Target, a CUB domain-containing protein from Endopterygota: MQNAMQRIFETDGQLMPNKMCDYQFVSSQFTLQHGRFYSPRYPSSYPENIRCSYQFRARSKERIRLVFEELALEKGDISCLNRADLIKVHDGNDPSQPTIAVLCNEDSEVEVLSTGPDLYVDFVANSKWPGKGFKATFQFQPIDDNLAEPDKVVPGAVTGTSKHSLIGPAVSATSE

Starting binder, a 64-residue minibinder: QQAFFFPRENSRDYRLYVRAQRRVVRYQRQLLAQGMSEEEAFRKYQRLYRKFLRRLRRLIRRRQ

Structure prediction before any mutation:
């Protein structure tokens, strides 16, 4: 009984062939709909000069929610975009897609939500003083569009008779 | 979980959040396609997203 209760810090995705820390998480009827992922060597400090990717691919009627429960990267004073150790989150399936979060320094309970079925996490560690890294959860969330009545969403610009769409365009994503 | 509480999954507020986020990301994608740097496009995204989160958080507090 006691041996079955031992916890292990293992990333729940599939390690890509011939890769050290590049993972793919694919939603299907045969895969976990939620799980965990970690920086290399977590809970020990991550290695210097490493780059890991965590690539999430949901089904077309799903999105991805991430929660970085613990984040402890090398600390500094400059913008996260220019840090030697950082995490970039791209809303899509590759790093050319829009960046919707850039994480650095220390933080906890940072949530990031994709707008669609793909999310790409890029962890870059180039500093001389690696931190503890991160532990995070992921969840493939079904969209309730198969049960919801569709409403047209309009950003308050003149589009005729729409009265349900004035939620405004003012949204900014950040995790710092 | 200091600055923001996400609306309940699949709630009306959650759907509003997602639709608004999609619009801001679509805008960001257009800016990148027009040649804007990743950094500048991300800063514009952040500004709009923060404004939306403050508005949404206020609406949620008023209802309950």
């Amino acid at each position: 009984m006691q041996n079955a209760m031992q916890r292990i810090f293992e990333t729940d995705g599939q390690l890509m062939p011939n890769k050290m820390c590049d993972y793919q998480f694919v939603s299907s009827q045969f895969t976990l709909q939620h799980g965990r992922f970690y920086s290399p060597r977590y809970p020990s400090s991550y290695p210097e000069n490493i780059r890991c990717s965590y690539q999430f691919r949901a089904r077309s009627k799903e999105r991805i929610r991430l929660v970085f429960e613990e984040l402890a990267l090398e600390k500094g004073d400059i913008s996260c975009l220019n840090r030697a150790d950082l995490i970039k989150v791209h809303d899509g399936n590759d790093p050319s897609q829009p960046t919707i979060a850039v994480l650095c320094n220390e933080d906890s309970e940072v949530e990031v939500l994709s707008t669609g079925p793909d999310l790409y996490v890029d962890f870059v560690a180039n500093s001389k003083w690696p931190g503890k890294g991160f532990k995070a959860t992921f969840q493939f969330q079904p969209i309730d569009d198969n049960l919801a009545e569709p409403d047209k969403v309009v950003p308050g610009a003149v589009t005729g008779t729409s009265k349900h769409s004035l939620i405004g365009p003012a949204v900014s994503a950040t995790s710092e | 979980q200091q600055a923001f509480f996400f609306p309940r999954e699949n709630s009306r507020d959650y759907r509003l959040y997602v639709r608004a986020q999609r619009r801001v990301v679509r805008y960001q994608r257009q800016l990148l396609a027009q040649g804007m740097s990743e950094e500048e496009a991300f800063r514009k995204y952040q500004r709009l997203y923060r404004k939306f989160l403050r508005r949404l958080r206020r609406l949620i507090r008023r209802r309950q």

The site is built around two strands of the target, one carrying I100, A101 and V102 and the other E111 and L113, plus neighboring loop residues L81, P98, T99 and T115. The binder's first helix lies across target L113, T115 and P98, its second helix covers target L81 and T99 through V102, and its N-terminal loop reaches target E111 and Q141. All structures here are predictions, and every effect on binding comes from scoring those models rather than from measurement. Each candidate is compared with the parent sequence, meaning the best design so far.

The first candidate combines R22→F, R29→Y and L32→Q, and it ranks far worse. In the parent, R22 hydrogen-bonds to the backbone of target T115, R29 to target Q97 and the D91 backbone, and L32 rests on target P98. Phenylalanine removes a like-charge approach to target R63, but the aromatics cannot reproduce arginine's bonding, and glutamine is a more polar cover for proline. No reliable pose emerges, so the damage cannot be assigned to one mutation.

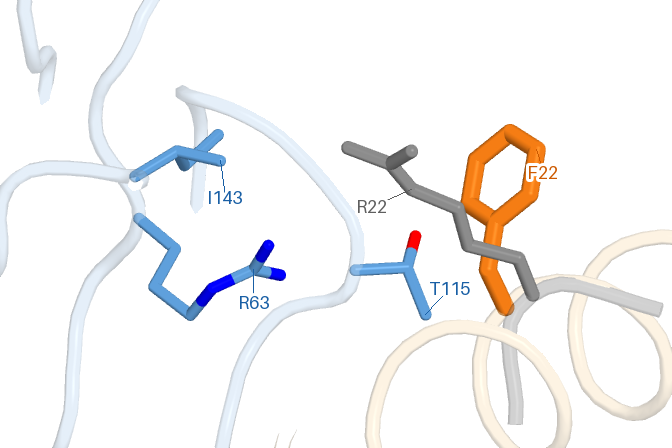
R22→F overlaid on the parent's pose near target R63, T115 and I143, with the old side chain gray, the new one orange and target residues blue. The close-ups each come from a single predicted structure, whose polar contacts are dashed; the text follows the consensus of the predictions, so the two can differ.

E9→L with R15→K and Y45→R is predicted to impair binding. Leucine cannot keep E9's hydrogen bonds to target Q139 and Q141, and position 15 swaps its salt bridge from target D144 to E149. R45 bonds to the backbone of target T99 but gives up the tyrosine's packing on I100. The binder adopts a different pose, and any of these changes could contribute.

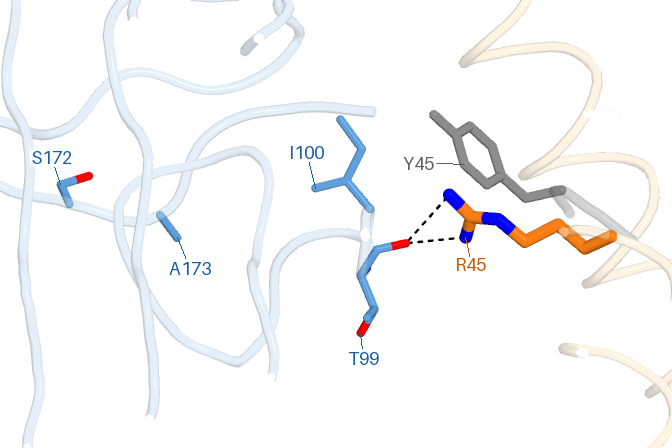
Y45→R with target T99, I100, S172 and A173.

Q21→L, on the first helix, ranks better. The glutamine hydrogen-bonds to the backbone of target L113 and touches T115, whereas leucine packs against both side chains, so this spot appears to prefer nonpolar contact. As the pose adjusts, R22 gains a salt bridge to target D145 and Y45 a hydrogen bond to the backbone of target I100. This candidate becomes the parent sequence.

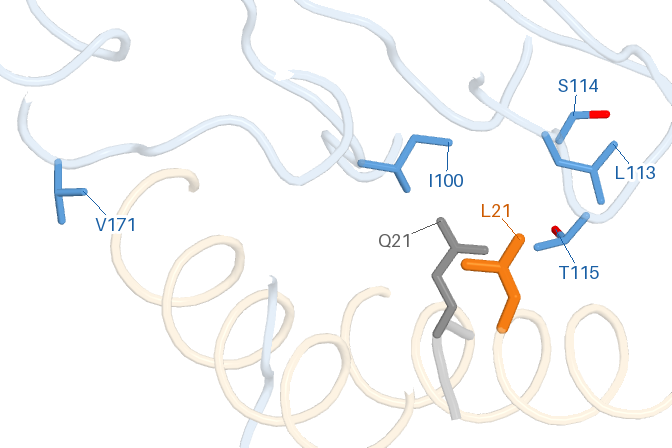
Q21→L among target I100, L113, S114, T115 and V171.

With R50→H, the ranking is essentially unchanged. The arginine has no stable partner, and although histidine touches target A170, that contact brings no evident benefit. The parent stays.

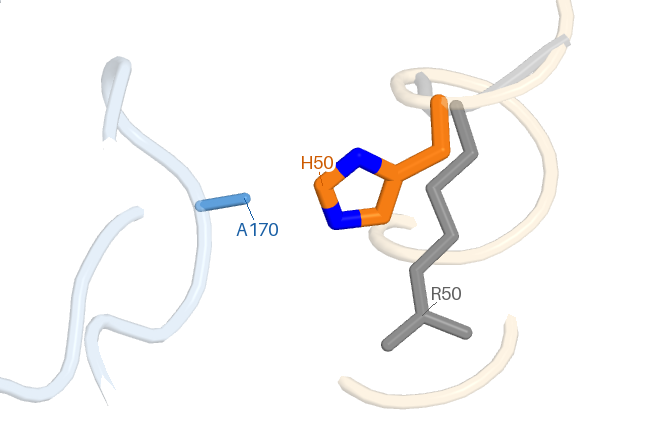
R50→H beside target A170, with the parent overlaid on the new pose.

The combination of F6→Y, E39→L and L48→S is inferior by the score. F6 lies against target E111 and L113, while tyrosine only grazes E111. Position 39 keeps its contact with target L81, but the small, polar serine loses L48's packing on target V158 and T159. Reduced packing at 6 or 48 is a plausible cause.

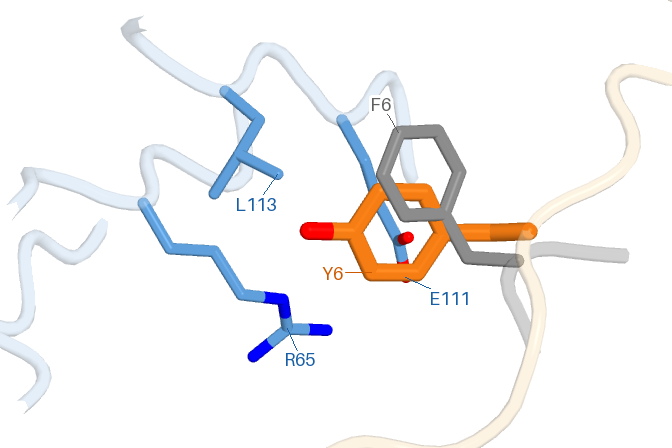
F6→Y near target R65, E111 and L113.

K44→H makes no appreciable difference to the score. Neither side chain engages the target consistently, which probably explains the tolerance, and the mutation is not kept.

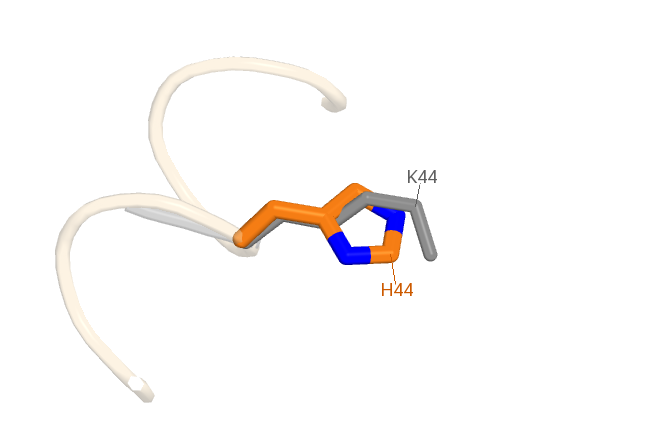
K44→H, with no target residue close enough to draw.

Y45→V is predicted to impair binding severely. Tyrosine both packs on target I100 and hydrogen-bonds to its backbone. Valine, short and without a hydroxyl, does neither, and the binder settles into a different pose. Because this is a lone mutation, it is direct evidence that position 45 matters in the model, though valine's poor fit to helices may add to the cost.

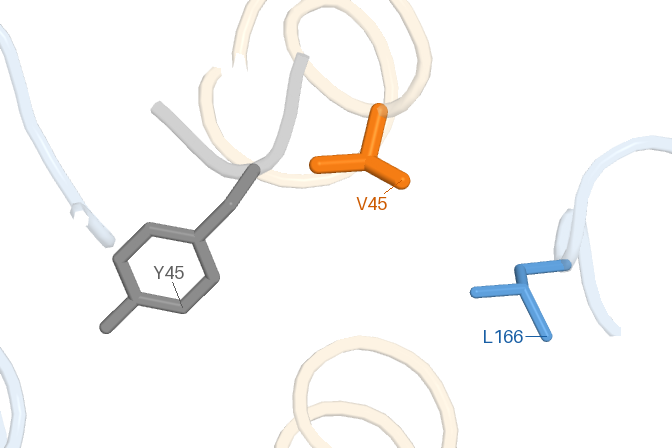
Y45→V near target L166, with the parent overlaid on the new pose.

Pairing E9→I with L48→S gives a candidate that ranks far worse. Isoleucine drops the glutamate's hydrogen bond to target Q139 and its contact with Q141, serine again lets go of target V158 and T159, and the pose changes. The pair does not reveal which loss matters more.

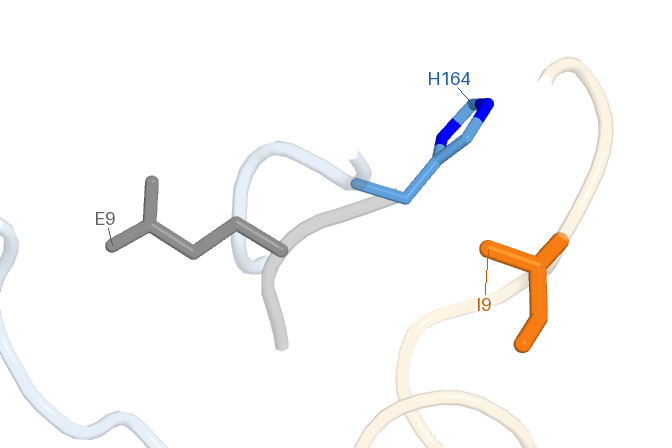
E9→I near target H164, with the parent overlaid on the new pose.

E9→N on its own ranks about level with the parent, which is retained. Asparagine also loses the contacts with target Q139 and Q141, and R22's salt bridge to target D145 disappears too. Those interactions therefore look dispensable. The previous drop more likely reflects L48→S, or a hydrophobic residue being unsuitable at loop position 9.

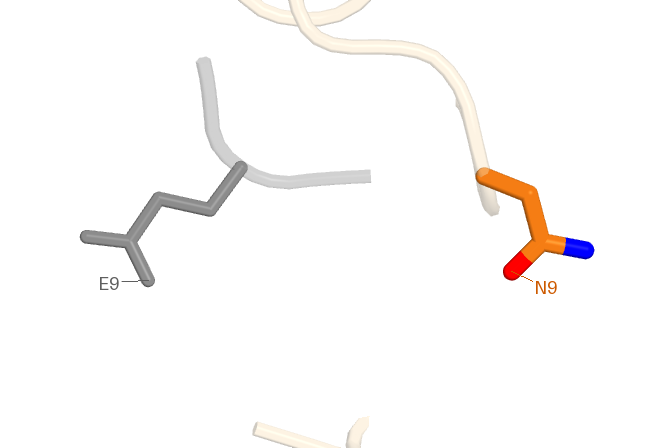
E9→N, with no target residue within drawing range.

R26→V, R47→S and L48→M together rank worse. Valine removes a salt bridge to target D151, and position 47 has no regular partner before or after. Methionine, although hydrophobic, fails to keep leucine's contacts with target V158 and T159. Either the salt bridge or the packing could account for the decline.

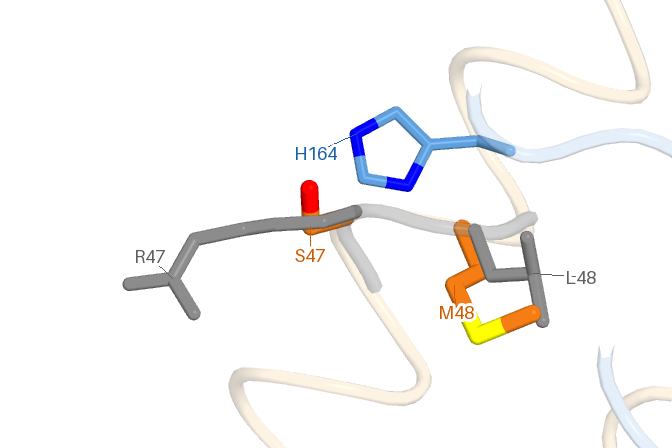
L48→M and R47→S near target H164.

A candidate carrying R26→N and Q46→M is comparable to the parent by the score and is not adopted. Position 46 makes no lasting contact either way, and asparagine also forfeits the salt bridge to target D151. That bridge thus seems to contribute little, which shifts suspicion for the previous result toward L48→M without isolating it.

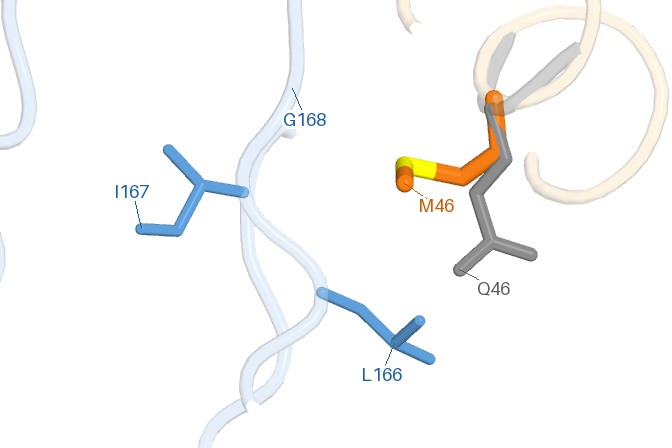
Q46→M near target L166, I167 and G168.

Introducing A3→H, F42→Y and L59→R is predicted to improve binding. Tyrosine preserves the phenylalanine's broad packing on target L81, T99, I100, A101 and V102, and adds a hydrogen bond to the V102 backbone. H3 only brushes target S108, and R59 has no consistent contact in this model. The added hydroxyl is the likeliest explanation, though it is not tested alone. All three mutations pass into the new parent sequence.

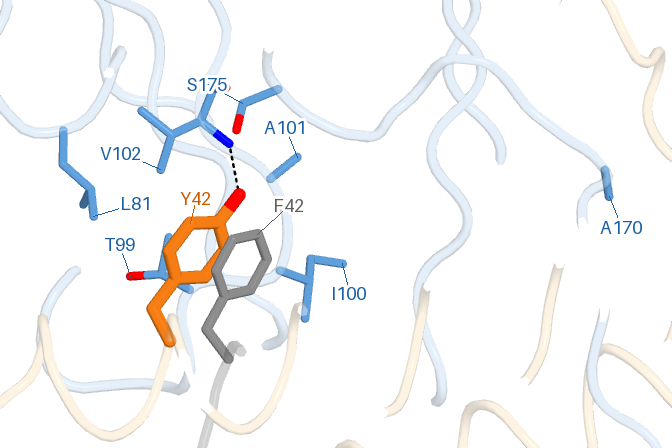
F42→Y against target L81 and T99 through V102.

Next, Q28→W with Y42→N and R55→Y is far inferior by the score. Q28 normally sits on target P98 and bonds to the T99 backbone, an arrangement that bulky tryptophan may not fit. Asparagine is too small to cover the patch under Y42, while R55 has no stable target contact to lose. The model finds no convincing pose, so these reasons are inferred from the parent.

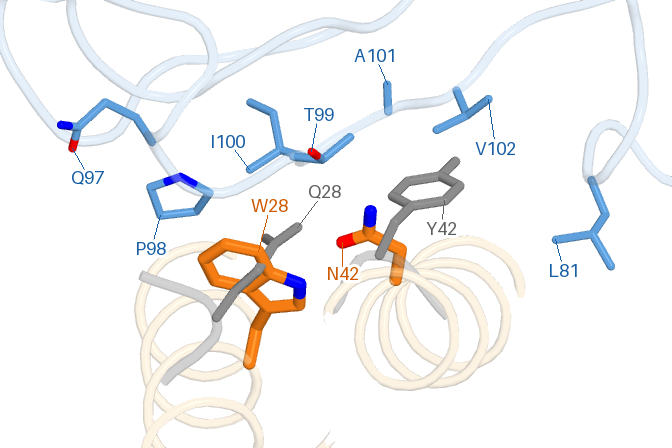
Y42→N and Q28→W with target L81 and Q97 through V102.

R12→A leaves predicted binding about where it is. Neither residue holds on to the target, and alanine suits a helix, so little effect is expected. The parent is unchanged.

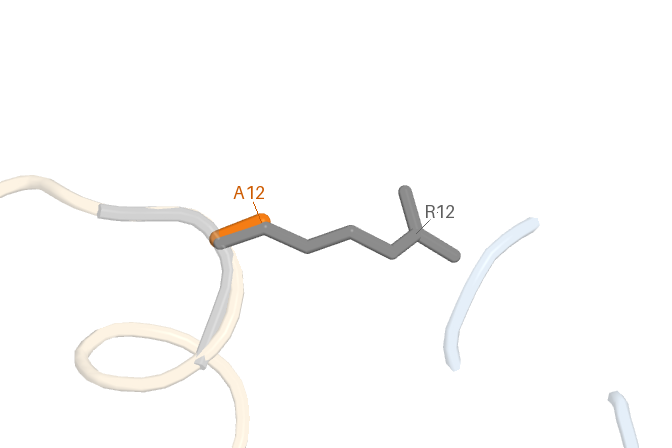
R12→A, with no target residue near enough to show.

The double mutation Q28→L and Y42→V ranks far worse, again without a dependable pose. Leucine has no side-chain group to bond with the backbone of target T99, and valine lacks the ring that spans target L81 to V102. Hydrophobicity alone apparently does not suffice at this pair of positions.

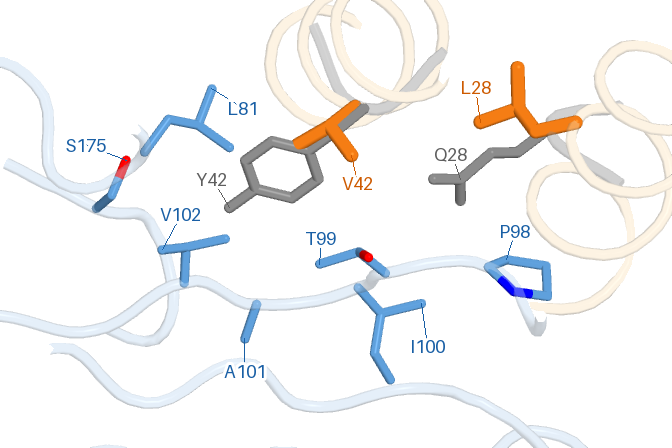
Y42→V and Q28→L overlaid on the parent's pose, near target L81 and P98 through V102.

R43→Y, Y45→F and L56→Q are jointly predicted to impair binding. Y43 turns a glancing contact with target L81 into packing and bonds to target S79, V18 picks up target I143, and position 56 stays off the interface. F45 still packs on target I100 but cannot hydrogen-bond to its backbone. The decline despite the added contacts suggests that Y45's hydroxyl matters, although the other mutations could share responsibility.

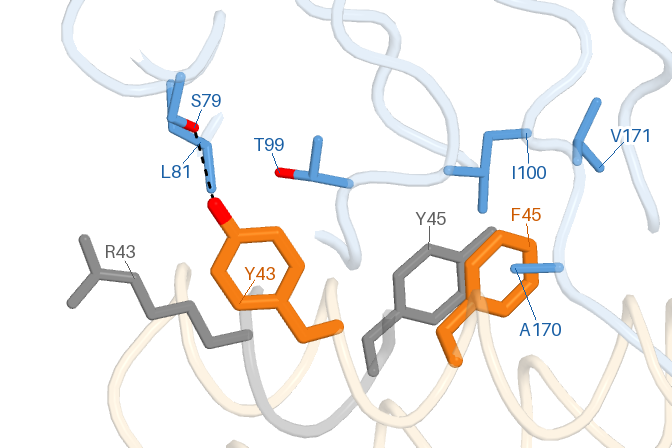
Y45→F and R43→Y near target S79, L81, T99 and I100.

With Y42→A, R43→A and R54→P, the candidate is far inferior by the score, and no pose can be trusted. The alanines remove the ring covering target L81 and T99 through V102, along with R43's light touch on L81. Proline replaces an arginine that lies against target P169 and probably disrupts the second helix as well.

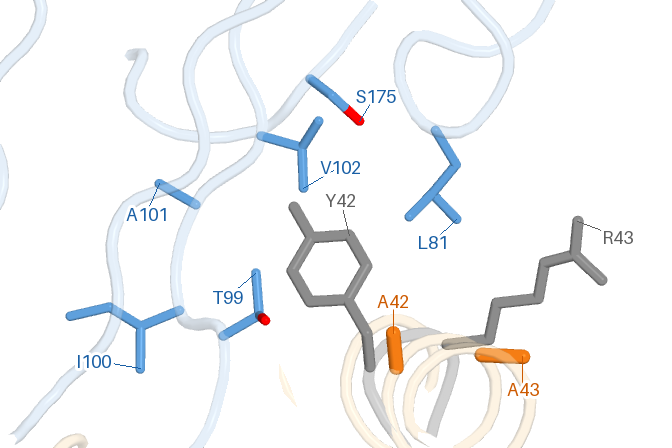
Y42→A and R43→A overlaid on the parent's pose, near target L81 and T99 through V102.

F5→K with F6→I, both in the N-terminal loop, ranks better. F5 has no stable partner, whereas lysine sits loosely by the acidic target residues E109 and E111. I6 keeps the packing on E111 and adds a backbone hydrogen bond to it, perhaps because a beta-branched residue favors an extended chain. H3 now bonds to target D107 and packs on D107 and V110, while V25 loses contact with target I100. The loop seems better seated along the strand, and both mutations are kept.

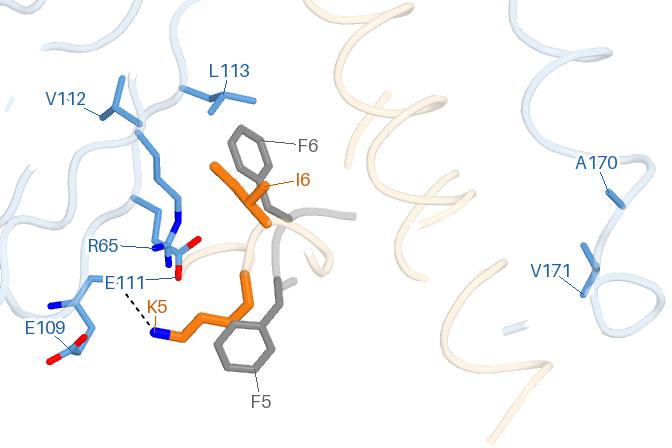
F6→I and F5→K beside target R65, E109, E111, V112 and L113.

The best design overall carries A3→H, F5→K, F6→I, Q21→L, F42→Y and L59→R. It ranks far better than the start and has a confidently predicted interface, in which R59 now hydrogen-bonds to the backbone of target I167.

Final sequence: QQHFKIPRENSRDYRLYVRALRRVVRYQRQLLAQGMSEEEAYRKYQRLYRKFLRRLRRRIRRRQ

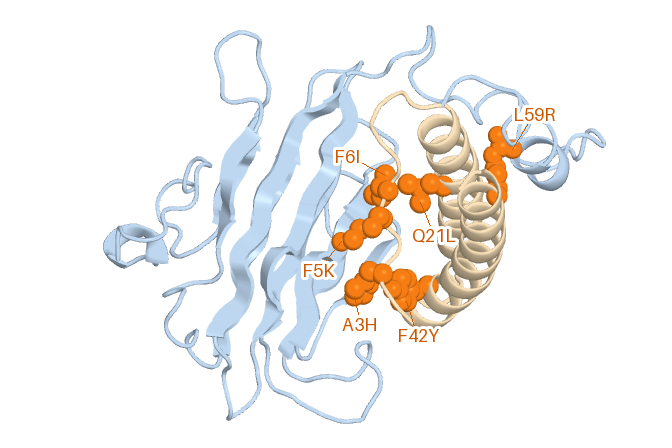
The whole final complex, with the target pale blue, the binder pale orange and side chains that differ from the start as orange spheres.

For this target, the predictions favor aromatic rings that can also hydrogen-bond to the backbone: tyrosine at binder position 42, over target L81 and T99 through V102, and at 45, against target I100. On the first helix they favor leucine at 21 for target L113 and T115. They also support keeping Q28, R29 and L32 around target P98, though these are only changed in combinations. In the loop, the preferred set is H3, K5 and I6 along target D107 to E111.

Positions 12, 44 and 50 tolerate the substitutions tried, and the salt bridges to target D145 and D151 appear optional. The models argue against small residues at 42 or 45 and, less firmly, against a hydrophobic residue at 9, replacing L48, or putting proline in the second helix.